Substitutions in a nanobody against an ArsR family regulator

The target is an ArsR family transcriptional regulator from Pseudomonadota.

Target sequence: MDLDKMRASALEVTELLKLLGHRDRLLVLCELKTGEASVGDLAQRLGIKQSPLSQHLARMRHYGIVTARREAQSVYYRISDGKVAEVVSLLYKLYCSDDD

Starting nanobody (VHH), numbered sequentially along the chain: QLQLQESGPGLVKPSETLSLTCTVSGGSVSRLFYYWGWIRQPPGKGLEWIGDINSGGDTYYNPSLENRVTISVDTSKNQFSLKLSSVTAADTAVYYCARASVEGHPSINGDVRGQGTLVTVSS

Backbone model:
Amino acid sequence: MDLDKMRASALEVTELLKLLGHRDRLLVLCELKTGEASVGDLAQRLGIKQSPLSQHLARMRHYGIVTARREAQSVYYRISDGKVAEVVSLLYKLYCSDDD
Amino acid sequence: QLQLQESGPGLVKPSETLSLTCTVSGGSVSRLFYYWGWIRQPPGKGLEWIGDINSGGDTYYNPSLENRVTISVDTSKNQFSLKLSSVTAADTAVYYCARASVEGHPSINGDVRGQGTLVTVSS
Repeated sequence: MDLDKMRASALEVTELLKLLGHRDRLLVLCELKTGEASVGDLAQRLGIKQSPLSQHLARMRHYGIVTARREAQSVYYRISDGKVAEVVSLLYKLYCSDDD
Repeated sequence: QLQLQESGPGLVKPSETLSLTCTVSGGSVSRLFYYWGWIRQPPGKGLEWIGDINSGGDTYYNPSLENRVTISVDTSKNQFSLKLSSVTAADTAVYYCARASVEGHPSINGDVRGQGTLVTVSS
């Protein structure tokens, strides 16, 4: 790998890892890995209050990690970056898998 | 070094759609944590922010224009584009593409800007 390319990628990856280093944001992304969900659905499933959850989703939306669509009176979020989805899937496999 | 270059027709007829493309070199439109956007400056007036798009396809538009604006990204060509529908003479301006970090959003306050291209709306 070209050293200059590796250094530029490391900056983006470092910022992503800093964002993922929050328990609730990581849990939200794990839920979104399986499909899109509304704020209310995520709050109920994860036991997180809607206000802080909405702030996490808004921040991740601004960064390009999740995107939103409106359907009727609900807003549904999904992961919008394939590399983020792969990282979340790997973490789930390593730490949350049933295989011992 | 990151460079932005606008391209597209310099003359558009009233009621038609203005269409511009920004080609990005020395960087990638796919990077997280950035907005790619469009700004314009009508003759004798200040800069006006049009809208921004991030790598996830999420868009933010100036409310005064949002009904007529579409911004899109083409990652395979490393480009993003502007379509402004139903143009009038009031849409005559120099159009710039720009980049901003999320912290610097919107792109009118961004850190990199193209050289600009004049688009004239005239019959």

Every statement about binding here comes from a predicted interface, so structures and outcomes alike are computed, not measured.

1. The first variant puts asparagine in place of Asp58, in CDR2 of a binder that has no reliable docking position. With this substitution, predicted binding goes up. Asn58 lies against target Arg61 and Thr67 and hydrogen-bonds to both, as well as to the backbone of target Arg61 and Val66. An amide can donate hydrogen bonds where aspartate only accepts them, which may help here. This variant becomes the reference, the best design so far and the basis for comparison.

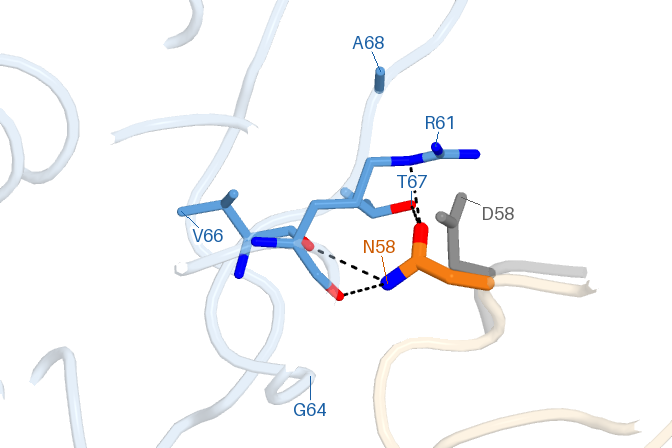
Asparagine (orange) in place of binder Asp58 (gray), with target residues including Arg61, Val66 and Thr67 in blue. In every panel, a dashed line is a polar contact in that particular model; the discussion ignores those that don't recur across predictions.

2. In CDR1, isoleucine goes in place of Leu32 and tyrosine in place of Phe33. Leu32 rests on target Gly64, Ile65 and Asp81, and Phe33 on target Glu12, Glu15, Leu16 and Tyr63. Note that the pair greatly weakens predicted affinity. No dependable complex emerges, perhaps because the shifted branch or added hydroxyl disturbs a close fit, though neither substitution can be blamed alone. The reference stands.

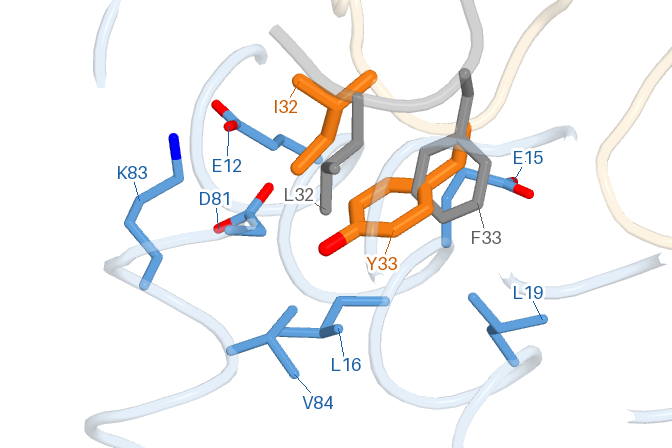
Isoleucine and tyrosine in place of binder Leu32 and Phe33, near target Glu12, Glu15, Leu16 and Asp81.

3. This variant has glutamine in place of Tyr35 in CDR1 and histidine in place of Asn58. Tyr35 touches target His62 and hydrogen-bonds to its side chain and backbone, while Asn58 bonds to target Arg61, Val66 and Thr67. In terms of predicted binding, the pair is about level with the reference, and it is not kept. Gln35 retains the backbone bond, and His58 simply leans on target Arg61. New hydrogen bonds, from the binder's Gly56 backbone to target Thr67 and from binder Tyr60 to target His62, may offset the losses.

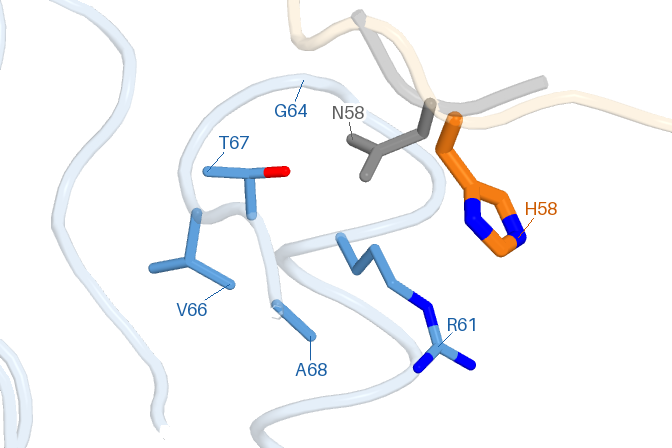
Histidine in place of binder Asn58, beside target Arg61, Val66 and Thr67.

4. CDR3 receives aspartate in place of Glu103 and glycine in place of Asn109, neither of which contacts the target consistently. When both are applied, modelled binding goes up. Asp103 only grazes target Tyr63, and Gly109 finds no lasting partner. Elsewhere, binder Tyr60 settles against target His62 and binder Ile108 against target Leu11, while binder Tyr35 loses its bond to the target backbone. The benefit may come from a change in loop shape, and both substitutions enter the reference with their separate effects unknown.

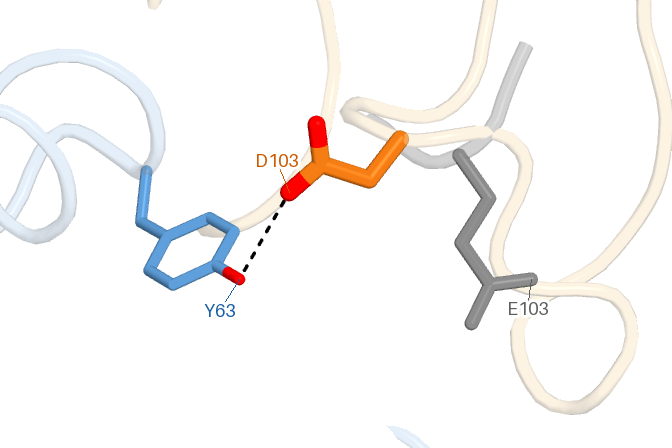
Aspartate in place of binder Glu103, with target Tyr63.

5. Next comes glutamine in place of Leu32, which nestles among target Glu12, Gly64, Ile65 and Asp81 and hydrogen-bonds to that glutamate through its own backbone. This substitution sharply weakens computed affinity, and the binder can no longer be placed with confidence. A polar amide is probably a poor match for a patch that accommodates leucine's hydrocarbon. Leu32 stays.

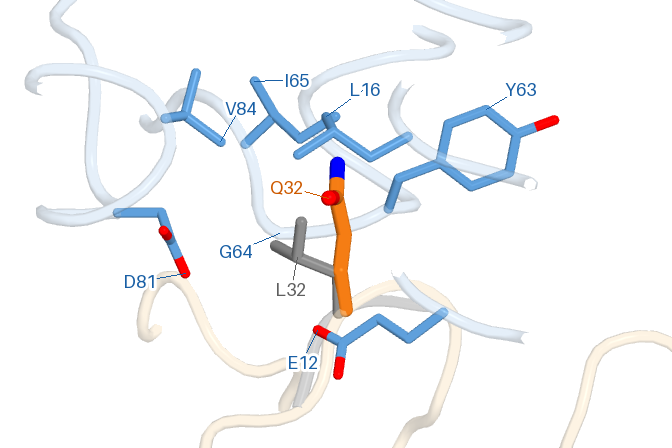
Glutamine in place of binder Leu32, overlaid on the earlier pose near target Glu12, Gly64, Ile65 and Asp81.

6. In CDR2, serine goes in place of Asn54, which hydrogen-bonds to the backbone of target Arg61 and His62. For predicted binding, this is a large step backward from the reference. The docking becomes uncertain, plausibly because serine, although polar, is too short to reach the same backbone atoms. The variant is dropped.

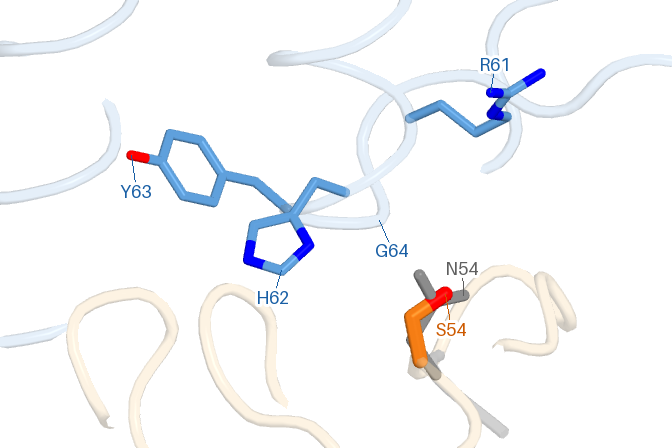
Serine in place of binder Asn54, alongside target Arg61 through Gly64.

7. This variant carries tyrosine in place of Gly56, a CDR2 residue that brushes target Gly64, Thr67 and Ser80. With tyrosine there, binding is expected to fall steeply, and no convincing bound arrangement appears. There may be no room for a ring, or the turn may need backbone angles that glycine adopts most easily. The reference keeps Gly56.

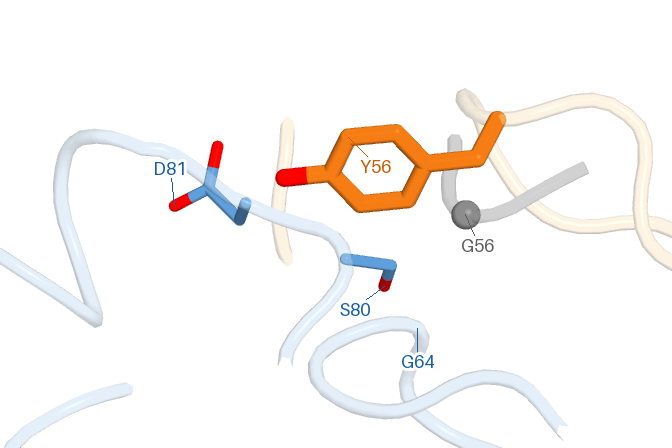
Tyrosine in place of binder Gly56, near target Gly64, Ser80 and Asp81.

8. Phenylalanine in place of Tyr60 removes the hydroxyl from a CDR2 ring that rests on target His62. The substitution improves predicted affinity. The ring now lies against target Arg61 as well, and binder Phe33 gains contact with target Ile65. Without a hydroxyl to keep solvated, the ring may sit more comfortably along the arginine's hydrocarbon stem. Phe60 joins the reference.

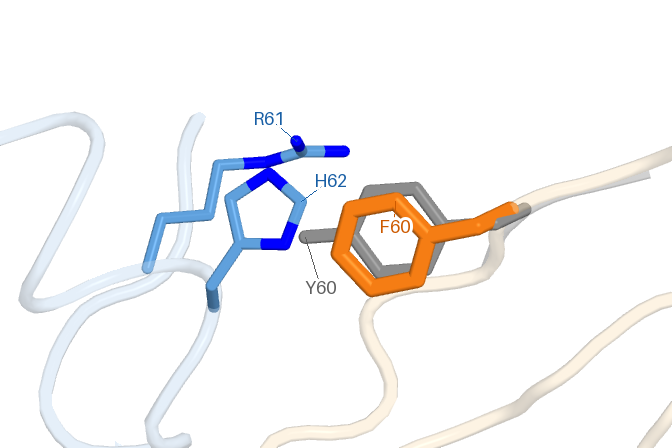
Phenylalanine in place of binder Tyr60, with target Arg61 and His62.

9. Leucine goes in place of Tyr35, which at this stage hydrogen-bonds to target His62. In modelled binding, this is a long way behind the reference, with no well-defined complex. Leucine's side chain cannot form hydrogen bonds, whereas the glutamine tolerated in variant 3 can. That suggests a need for a polar group, although the glutamine comes with a second substitution. Tyr35 remains.

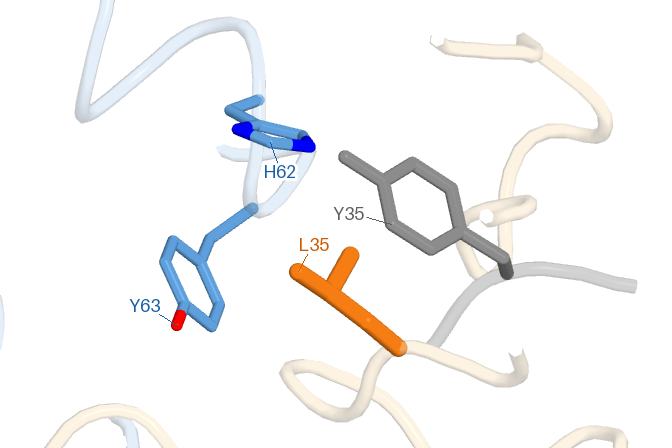
Leucine in place of binder Tyr35, beside target His62 and Tyr63.

10. In CDR3, aspartate goes in place of Ser107, a hydrogen-bond partner of target Glu15. With this substitution, predicted binding stays roughly flat. Asp107 gives up that bond and only skims target Leu11, while binder Leu32 picks up packing against target Glu12. The serine's bond therefore seems dispensable, but with no clear gain the reference is unchanged.

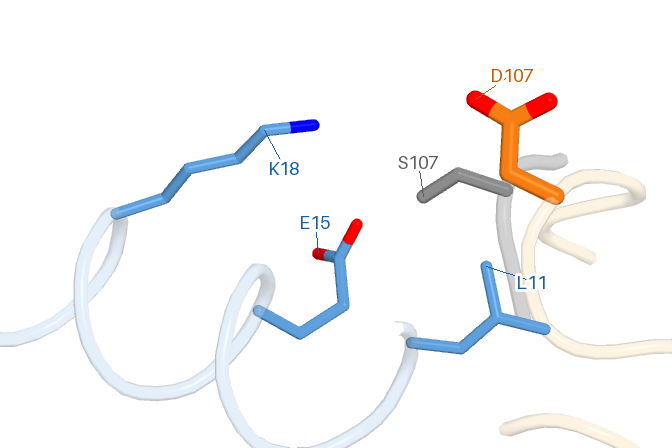
Aspartate in place of binder Ser107, near target Leu11, Glu15 and Lys18.

11. Glutamine in place of Asn58 lengthens the side chain that bonds to target Arg61, Val66 and Thr67. Note that this severely weakens predicted affinity and leaves no trustworthy docking. The amide is the same, so the likely problem is geometry: an extra methylene could carry it past its partners. Asn58 is retained.

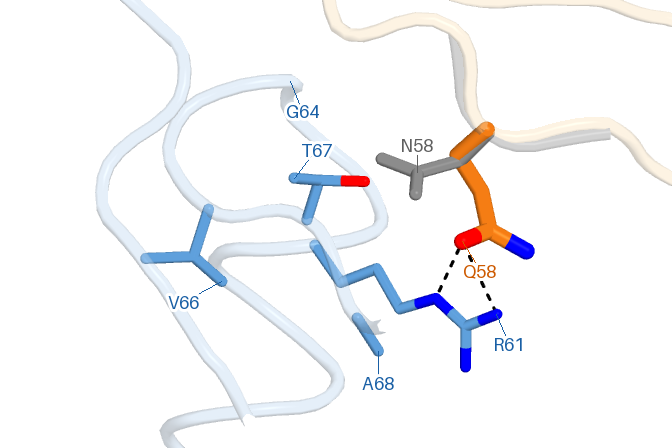
Glutamine in place of binder Asn58, with target Arg61, Val66 and Thr67.

12. The binder now takes leucine in place of Gly56, at its light contact with target Gly64, Thr67 and Ser80. In terms of computed binding, this is a major setback, and the binder finds no settled position. Aliphatic leucine fares like aromatic tyrosine, which points to bulk or backbone shape as the probable obstacle. Glycine stays.

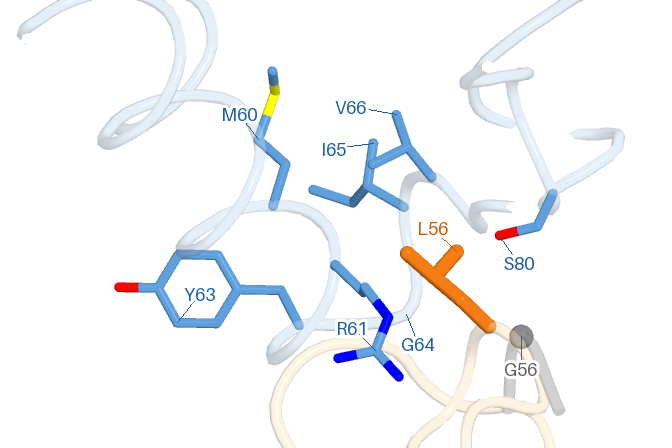
Leucine in place of binder Gly56, overlaid on the earlier pose near target Arg61, Gly64, Val66 and Ser80.

13. Threonine in place of Ser107 adds a methyl group to the residue that hydrogen-bonds to target Glu15. Once it is applied, predicted binding rises. Thr107 loses that bond and makes only glancing contact with target Leu11, but its neighbour Ile108 leaves target Glu15 and gains target Arg7 and Ala8. The branched side chain may steer the loop toward a better fit on this helix. Losing the bond is unlikely to be the explanation, since aspartate loses it without benefit. Thr107 is carried forward.

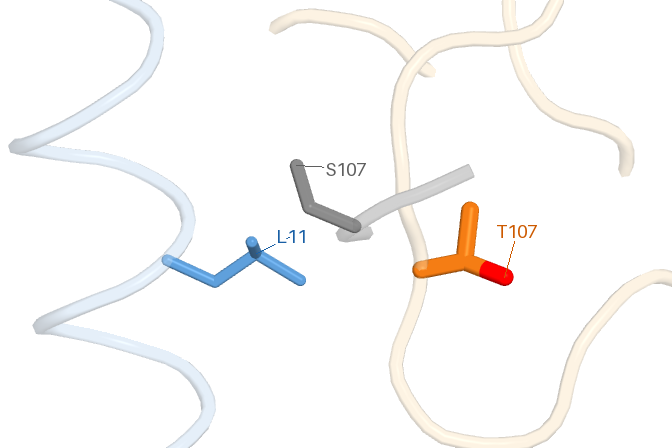
Threonine in place of binder Ser107 near target Leu11, with the earlier binder overlaid on the new pose.

14. This variant has histidine in place of Asn54, which bonds to the backbone of target Arg61 and His62 and now also rests on target Gly64. The substitution greatly reduces expected affinity, and no reliable complex forms in the prediction. Histidine can donate hydrogen bonds, but its ring may be too large so close to the target's main chain. The reference holds.

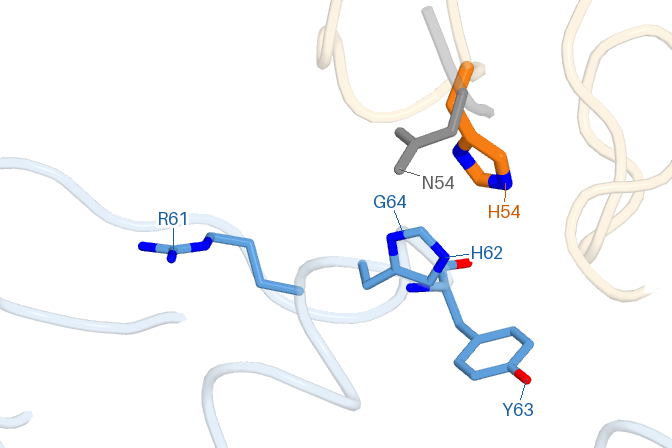
Histidine in place of binder Asn54, alongside target Arg61 through Gly64.

15. CDR1 receives histidine in place of Ser30 and isoleucine in place of Phe33. Ser30 just reaches target Glu12 and Asp81, while Phe33 sits among target Glu15, Leu16, Tyr63 and Ile65. For predicted binding, the pair is a large step backward, leaving the binder's placement unresolved. Loss of the well-packed ring is a plausible cause, but the bulkier residue at position 30 could also be responsible. Neither is kept.

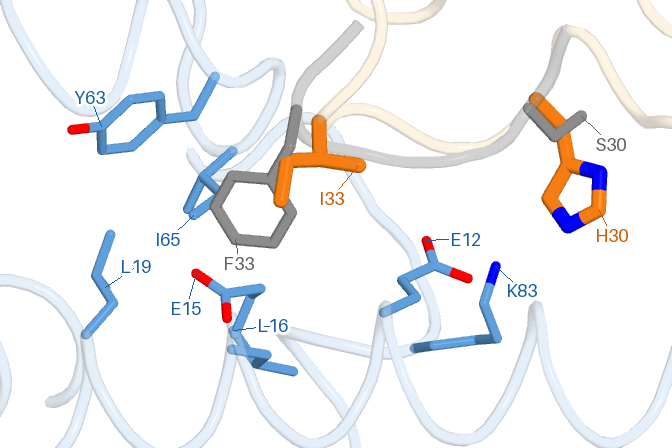
Histidine and isoleucine in place of binder Ser30 and Phe33, overlaid on the earlier pose near target Glu12, Glu15, Leu16 and Tyr63.

16. Threonine goes in place of Asn54, the binder's link to the backbone of target Arg61 and His62. With this substitution, modelled binding drops a long way, and the docking is again uncertain. Taken with serine and histidine, the result suggests that polarity is not enough and that the site depends on asparagine's reach and shape. Asn54 stays.

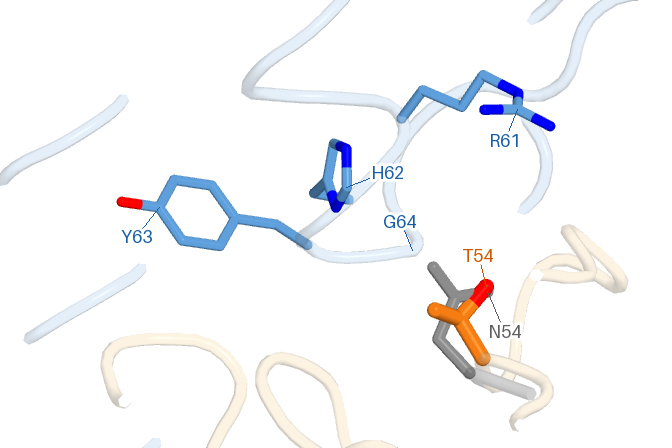
Threonine in place of binder Asn54, with target Arg61 through Gly64.

17. Glutamate in place of Asn58 brings a negative charge to the position that bonds with target Arg61, Val66 and Thr67. Note that it strongly weakens predicted affinity. Glu58 still lies against target Arg61 and Thr67, forms a salt bridge with the arginine and bonds to the backbone of target Ala68. However, asparagine's hydrogen bonds disappear, binder Arg31 loses target Ala8, and binder His105 loses target Glu15. The salt bridge apparently cannot repay these wider losses, and the variant is set aside.

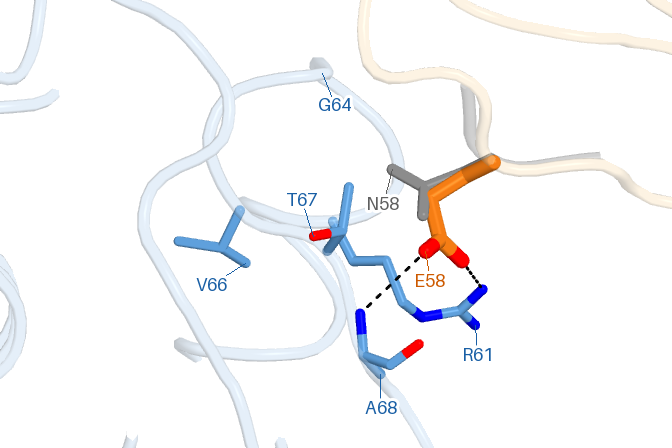
Glutamate in place of binder Asn58, near target Arg61, Thr67 and Ala68.

18. Glycine in place of Asn58 removes the side chain that meets target Arg61, Val66 and Thr67. In terms of predicted binding, this falls far short of the reference and yields no credible docking. Presumably nothing is left at this position to brace CDR2 against the target. The reference keeps Asn58.

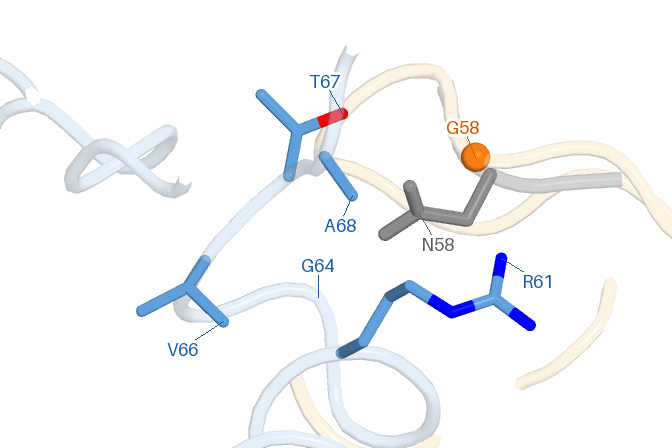
Glycine in place of binder Asn58, beside target Arg61, Val66 and Thr67.

The best design overall is variant 13, which carries Asn58, Phe60, Asp103, Thr107 and Gly109. Its interface is confidently modelled, and its predicted binding is far better than that of the starting nanobody.

Final sequence: QLQLQESGPGLVKPSETLSLTCTVSGGSVSRLFYYWGWIRQPPGKGLEWIGDINSGGNTFYNPSLENRVTISVDTSKNQFSLKLSSVTAADTAVYYCARASVDGHPTIGGDVRGQGTLVTVSS

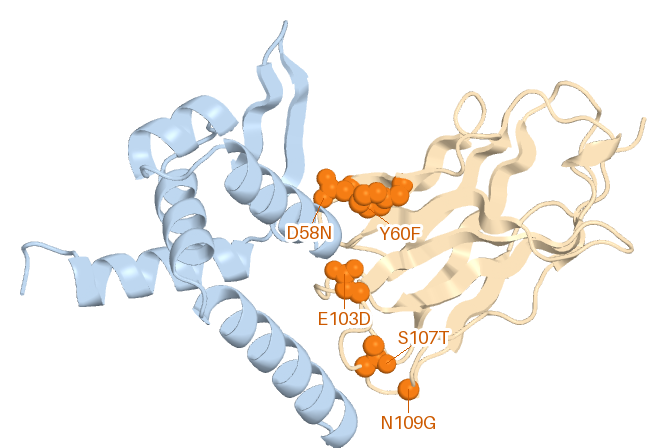
The final complex, with the target in pale blue, the binder in pale orange and side chains that differ from the start as orange spheres.

Against this target, the predictions favor precisely sized polar groups along the target stretch from Arg61 to Thr67. Asparagine is the preferred residue at binder positions 54 and 58, where it bonds to the target backbone. Binder position 35 appears to need a hydrogen-bonding side chain for target His62, position 56 does best as glycine, and position 60 prefers phenylalanine to tyrosine.

They also favor hydrophobic packing from binder Leu32 and Phe33 around target Leu16, Tyr63 and Ile65, next to a salt bridge between binder Arg31 and target Glu12. In the final model's CDR3, Val102 rests on target His62 and Tyr63, Asp103 hydrogen-bonds to target Tyr63, His105 bonds to target Glu15, and Pro106 and Ile108 cover target Leu11. Neither these CDR3 residues nor Arg31 is tested alone. Binder Thr107, and Asp103 together with Gly109, may help mainly by positioning the loop.

On the binder, the predictions argue against bulk at 56, glutamine at 32, leucine at 35, and serine, threonine or histidine at 54. Both pairs that replace Phe33 also fare badly. At 58 they disfavor acidic residues, the longer amide and glycine, while histidine is tolerated in the one pairing tried. At that position, a neutral side chain of suitable length is predicted to serve better than a salt bridge to target Arg61.